Mutating a minibinder against a methanol dehydrogenase activator

The target, a methanol dehydrogenase activator from Bacillota, or possibly one domain of it: MEKKIDSHLIYDGKIIKVYKDTVKCENGNEAFREVVRHHGGVGVLAIIDNKILLVKQYRYPNATDTLEIPAGKLELGEDTKLCALRELEEETGYSAKSITQIAKFLPTPGYSDEWLYVYEANDVFKVENPLSCDEDEEIEVVAIDIDKAYQKVVNGEIFDSKTMIAIMHAYINKKNI

The starting binder, 74 residues long: SQRLSERVQDPAERRRVRAILEVAFKGYRSRAEALFREIRAGGFGGDELARKRAELNRLADNYALHQYDYEELR

Backbone model:
Amino acid sequence: MEKKIDSHLIYDGKIIKVYKDTVKCENGNEAFREVVRHHGGVGVLAIIDNKILLVKQYRYPNATDTLEIPAGKLELGEDTKLCALRELEEETGYSAKSITQIAKFLPTPGYSDEWLYVYEANDVFKVENPLSCDEDEEIEVVAIDIDKAYQKVVNGEIFDSKTMIAIMHAYINKKNI
Amino acid sequence: SQRLSERVQDPAERRRVRAILEVAFKGYRSRAEALFREIRAGGFGGDELARKRAELNRLADNYALHQYDYEELR
């Protein structure tokens, strides 16, 4: 256990807050901890006709396109299921009769307190008049066969953490039927 | 356990039931949004916060289920 002695807010951003804390370690020594505070996120595994729904995104920090499960950022105190359903519908036009949590994990525990949640959508259906944040927004939805998506994970072509977890979950369940 | 679309086949009845379901699932979403705003505003301790979060989760489930039934009767 480490005890916070002092905390210095370095950057107060819209999405993240960055702190430099001084902590007392169990051995009595003091150390600095660089901490990124983030409310976390939710992703949704949705399967239609043996294909996983993914969205193509550009990710500025790595200057690369990614293939990711539909996902969104949590607001403080937001319900993860409601967030999951909202993001699935807004990004793909689909919803689900119910959703089940299949993962909860720390993507970067070395410096961030962010949790990620992954849900599986059960009985996926198309919404006639889907929720939309902006009618001009176009999101490229890509549906990929479970086996092919799994091969992309193995080959390093899909490298987003929540998406890798979702694809592996789908692949394992397919093999266990 | 029988699908709602199998139990409601008359077109006029489907329209009436769809209207009820629409009010219901939109109501669940509105109640969830209001409760989320309340939680975000704060001022609740341990057990009350846990109860409110459980209610929010239940509202999300009801929203999804009733929207499913609504779209099934299309």

The site includes a target helix bearing Lys81, Leu82, Leu85, Arg86 and Glu89, an acidic loop from Glu75 to Asp79, and strand residues Lys97 and Phe125, with Glu128 in a loop beyond. The binder meets it with two helices. Every structure and binding outcome here is computed, not measured. Each candidate carries one mutation and is compared with the parent, the best design so far.

1. Serine in place of Gly42 is predicted to reduce affinity sharply. This binder loop residue has no steady target contact, so contacts cannot explain why the candidate lacks a reliable binding mode. The loop may need a backbone shape that glycine adopts more easily.

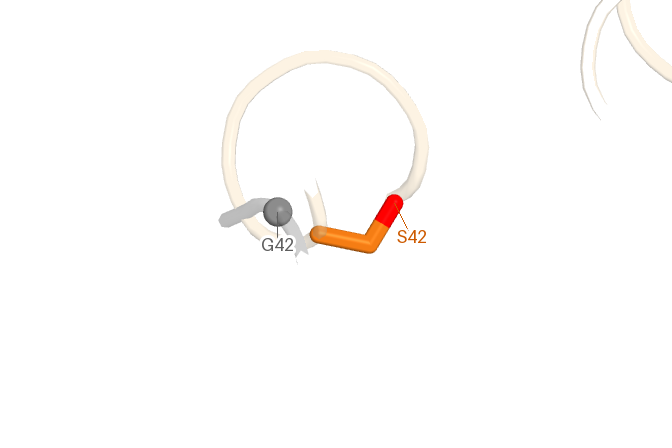
Serine in place of Gly42, with no target residue near enough to draw; close-ups show old side chains in gray, new ones in orange and target residues in blue. Only one of the repeated predictions is pictured each time, with dashes for its possible hydrogen bonds; the description keeps to bonds found in a majority of the models.

2. With glutamate in place of Leu65, the modelled binder holds the target far less firmly. The leucine, on the second helix, rests against target Lys97. Glutamate could in principle pair with lysine, but no dependable complex emerges, suggesting that nonpolar contact matters more here.

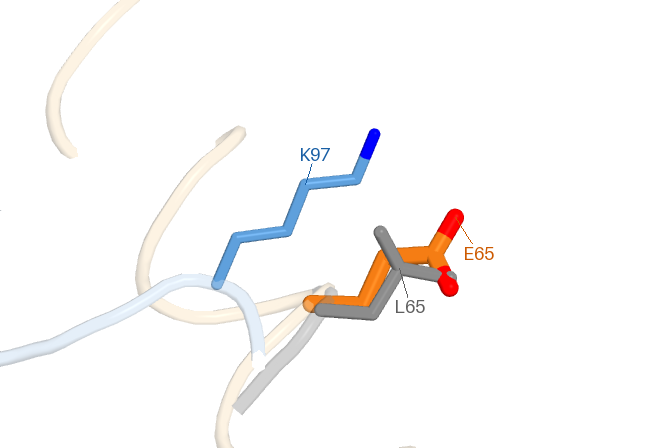
Glutamate in place of Leu65, with target Lys97.

3. With histidine in place of Tyr68, predicted affinity falls steeply. The tyrosine, also on the second helix, lies against target Lys97 and Phe125. Histidine's smaller, more polar ring probably fits this surface poorly, and the binder's position becomes uncertain.

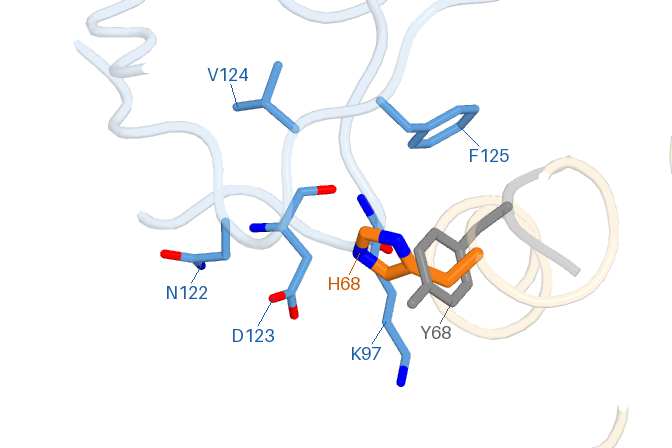
Histidine in place of Tyr68, overlaid on the parent's pose, with target Lys97, Asp123 and Phe125.

4. The candidate with histidine in place of Leu56 is expected to engage the target much less strongly than the parent. Leucine on the second helix touches target Asp79, whereas the candidate has no clear docking position. A polar ring may be a poor substitute for leucine's nonpolar shape.

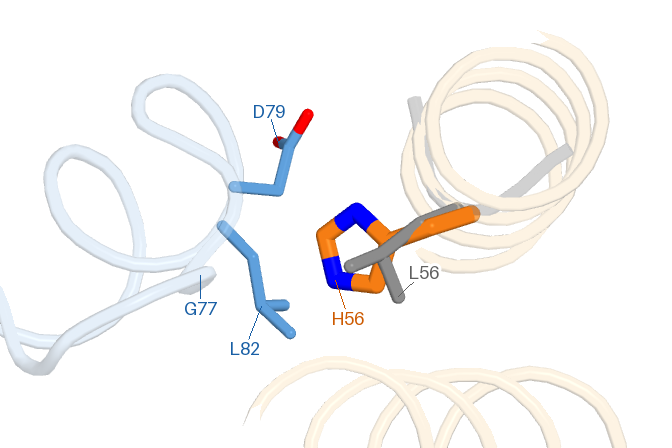
Histidine in place of Leu56, overlaid on the parent's pose, with target Gly77, Asp79 and Leu82.

5. Glutamine in place of Arg18 is a probable impairment, by the prediction. From the first helix, the arginine forms a salt bridge with target Glu128. Neutral glutamine cannot supply that charge pairing, which may be why the complex is no longer placed with confidence.

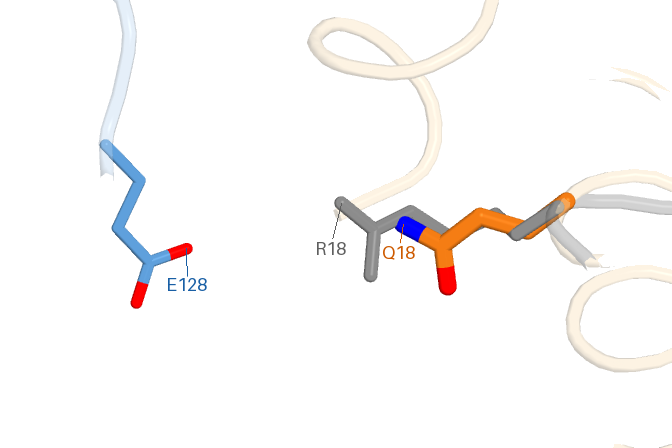
Glutamine in place of Arg18, with target Glu128.

6. Tyrosine in place of Glu33 enhances predicted affinity. The glutamate, on the first helix, makes no lasting contact, while tyrosine reaches target Leu82 and Arg86. An aromatic ring suits both leucine and the long arginine side chain, so the added packing plausibly explains the gain. This candidate becomes the parent.

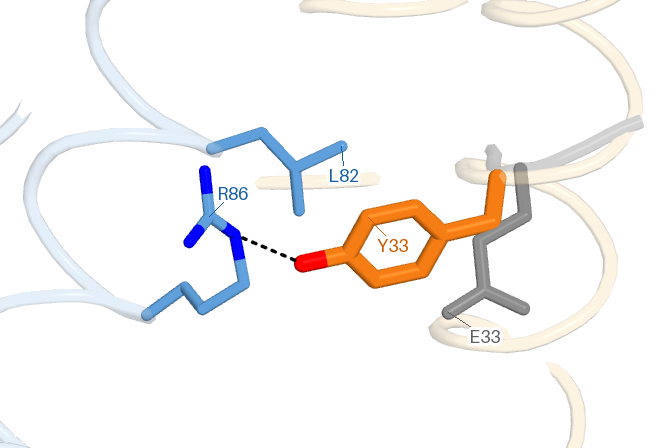
Tyrosine in place of Glu33, with target Leu82 and Arg86.

7. With threonine in place of Tyr68, the binder is predicted to hold the target far less firmly, and no convincing complex forms. Threonine is probably too short to span target Lys97 and Phe125 as tyrosine does.

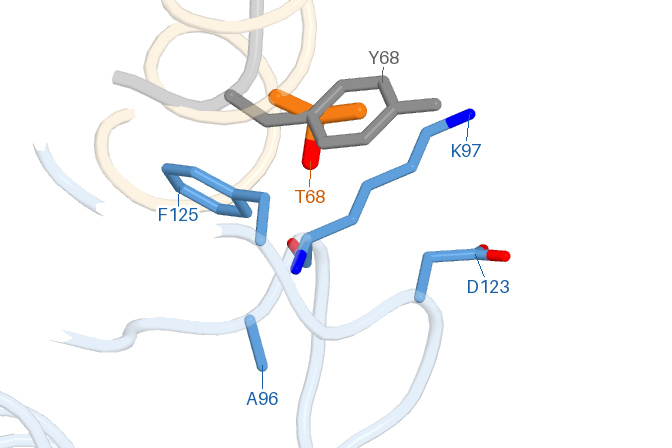
Threonine in place of Tyr68, overlaid on the parent's pose, with target Lys97 and Phe125.

8. With methionine in place of Ala60, computed affinity drops markedly. The alanine, on the second helix, sits against target Leu82, and the candidate finds no reliable placement. Methionine is also nonpolar, but its long side chain may not fit between the helices.

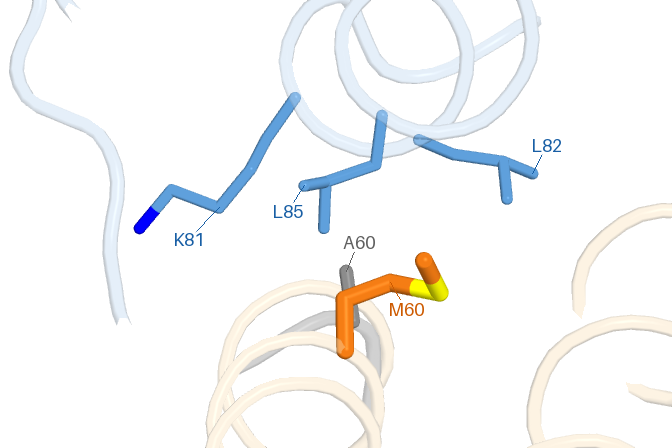
Methionine in place of Ala60, with target Lys81, Leu82 and Leu85.

9. The candidate with tryptophan in place of Tyr68 engages the target much less strongly than the parent in the model. Its binding mode is unresolved, although it keeps an aromatic ring. Since smaller and larger replacements both fare badly, target Lys97 and Phe125 seem to favor tyrosine's particular shape.

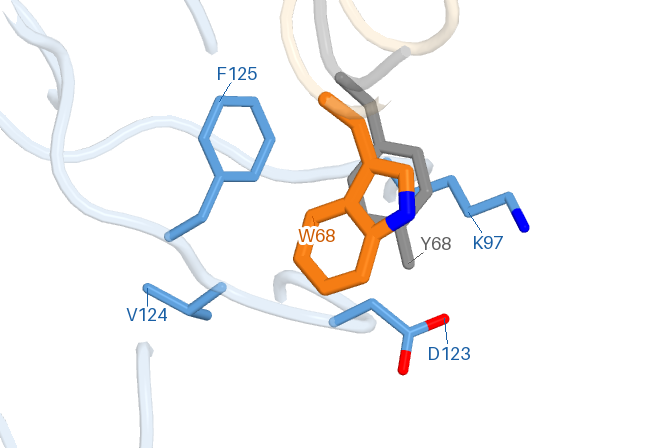
Tryptophan in place of Tyr68, with target Lys97, Asp123 and Phe125.

10. Isoleucine in place of Gln67 is predicted to be a severe impairment. In the parent, this second-helix glutamine leans on target Phe125. A nonpolar residue might seem a natural partner for that ring, yet the docking becomes uncertain. Isoleucine may lack the reach or polar tip the position needs.

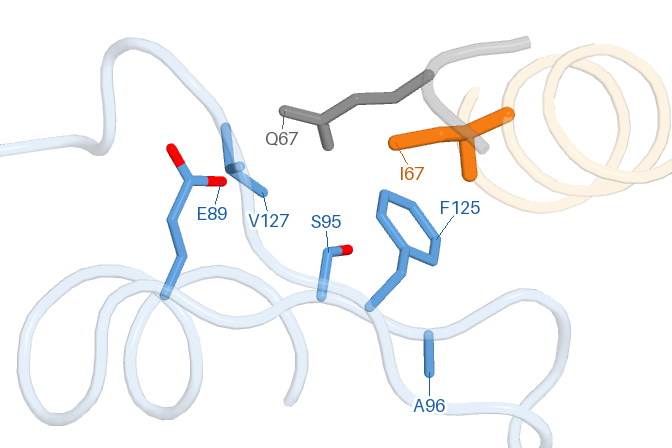
Isoleucine in place of Gln67, with target Glu89, Phe125 and Val127.

11. Aspartate in place of Ala32 greatly reduces modelled affinity. The parent's alanine, on the first helix, touches target Leu82. Burying a charge against leucine is costly, which could account for the absence of a credible complex.

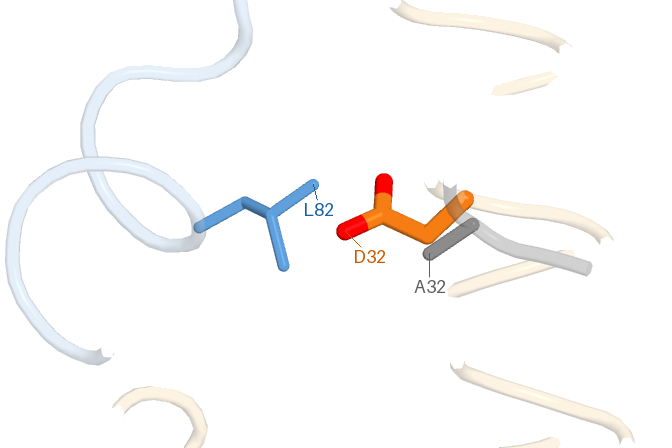
Aspartate in place of Ala32, overlaid on the parent's pose, with target Leu82.

12. With glutamate in place of Asp61, the binder is expected to hold the target less firmly. Both acids form a salt bridge from the second helix to target Lys81, so the contacts leave the decline unexplained. Perhaps the shorter aspartate makes the pair with better geometry.

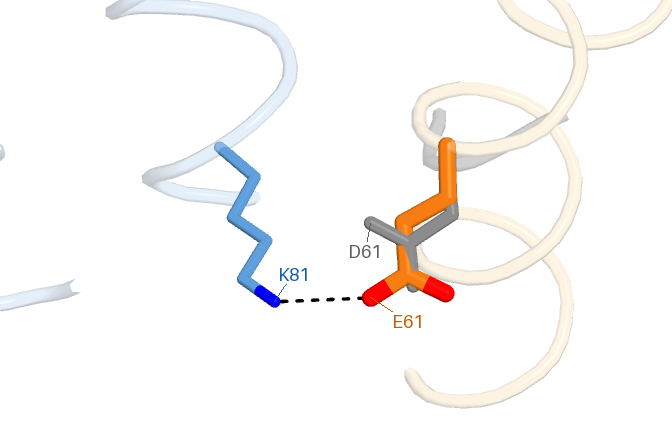
Glutamate in place of Asp61, with target Lys81.

13. With isoleucine in place of Ala60, predicted affinity rises. Where the parent's alanine touches only target Leu82, isoleucine also meets Lys81, and binder Tyr63 gains contact with target Leu85. Binder Ala32, Phe36 and Ile39 lose their contacts with target Leu82, Glu75 and Gly77, respectively. A compact, branched side chain apparently fills this space in a way that methionine cannot. This candidate is the new parent.

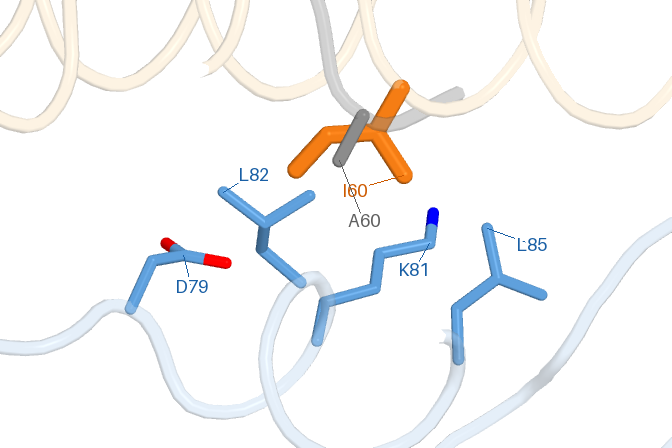
Isoleucine in place of Ala60, with target Lys81, Leu82 and Leu85.

14. The candidate with glutamate in place of Arg74 is predicted to engage the target less strongly than the parent. The arginine, the binder's last residue, lies against target Glu128, while glutamate makes no steady contact. Repulsion between the two acids is a likely reason.

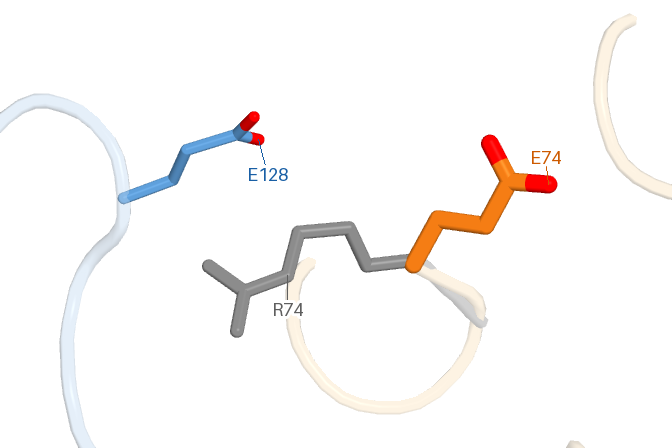
Glutamate in place of Arg74, with target Glu128.

15. Valine in place of Ile60 probably makes little difference to predicted affinity. Valine keeps the contacts with target Lys81 and Leu82, although binder Tyr63 loses touch with target Leu85. Both side chains branch close to the backbone, supporting the idea that compact shape matters here. The parent keeps isoleucine.

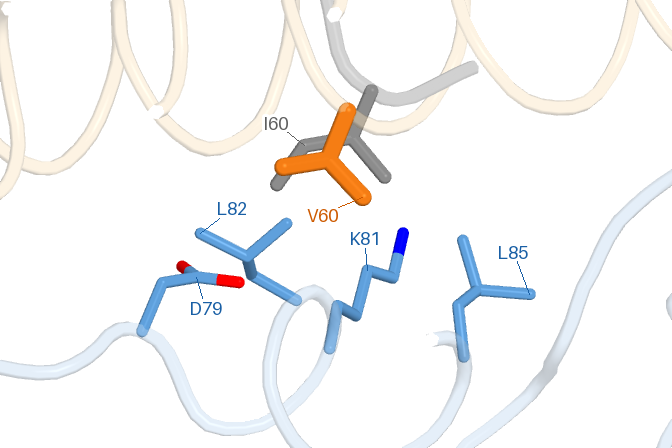
Valine in place of Ile60, with target Lys81, Leu82 and Leu85.

16. Tryptophan in place of Tyr63 is about neutral for computed affinity. On the second helix, tyrosine contacts target Leu85, and the larger ring reaches Leu82 as well. There appears to be room for either, but the extra contact brings no evident benefit, and tyrosine stays.

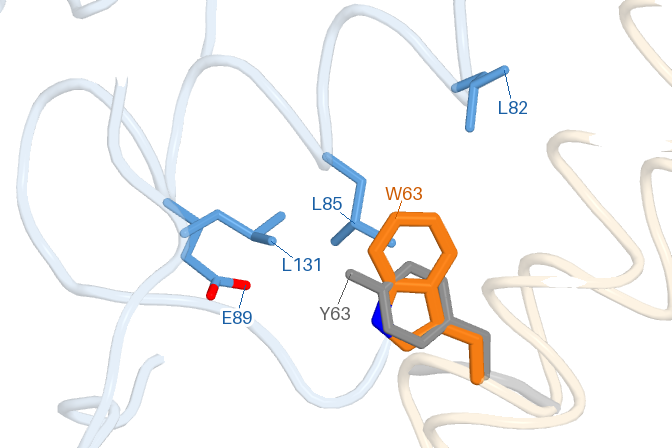
Tryptophan in place of Tyr63, with target Leu82, Leu85 and Glu89.

17. With aspartate in place of Phe36, the modelled binder holds the target far more firmly. The phenylalanine, on the first helix, lies against target Gly77 and Glu78. Aspartate instead hydrogen-bonds to the backbone of Asp79 and touches Leu82. Binder Arg40 now contacts target Gly77 and Glu78 and hydrogen-bonds to the backbone of Leu76. Removing the bulky ring may let these polar groups reach the loop, outweighing the like charge of nearby target Glu78. The mutation is kept.

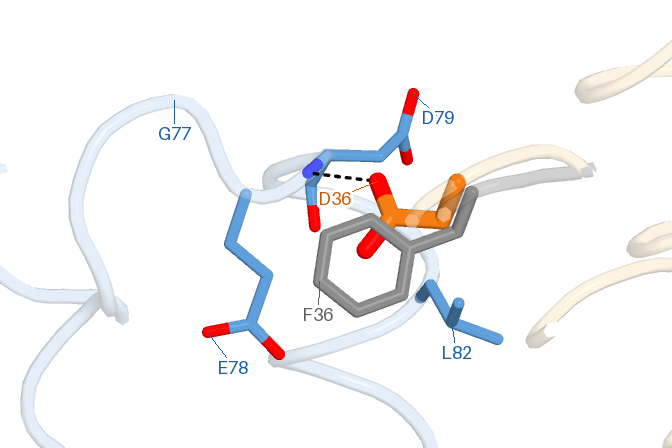
Aspartate in place of Phe36, with target Gly77, Glu78, Asp79 and Leu82.

The best design overall carries Tyr33, Asp36 and Ile60. It has a confidently modelled interface and is predicted to bind far better than the starting binder.

Its sequence: SQRLSERVQDPAERRRVRAILEVAFKGYRSRAYALDREIRAGGFGGDELARKRAELNRLIDNYALHQYDYEELR

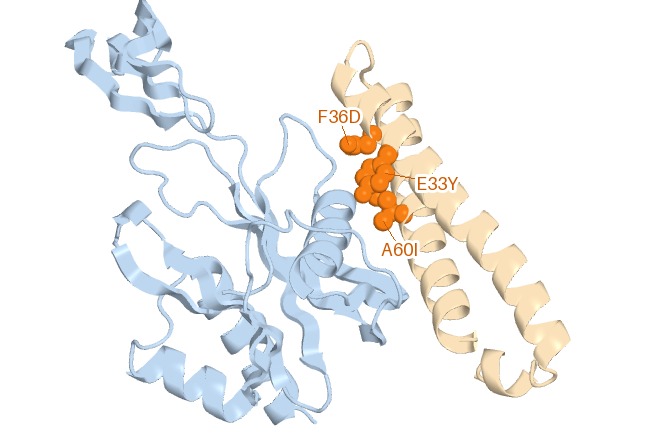
The final complex, with the target in pale blue, the binder in pale orange and the mutated side chains as orange spheres.

The predictions favor a binder that packs closely around the target's helix. Target Leu82 is met by an aromatic ring at binder position 33 and a compact, branched side chain at 60, either isoleucine or valine. Tyrosine or tryptophan at 63 covers target Leu85. At target Lys97 and Phe125, the preference is to keep binder Leu65, Gln67 and especially Tyr68.

Around this packing, the models favor specific polar partners. Binder Asp36 and Arg40 bond to the backbone of the acidic loop, binder Asp61 pairs with target Lys81, and binder arginines at 18 and 74 face target Glu128.

The changes they disfavor are acids at binder positions 32, 65 and 74, histidine at 56, methionine at 60, isoleucine at 67, a longer acid at 61 and loss of the charge at 18. Binder Gly42 also appears worth keeping, even without a steady contact of its own.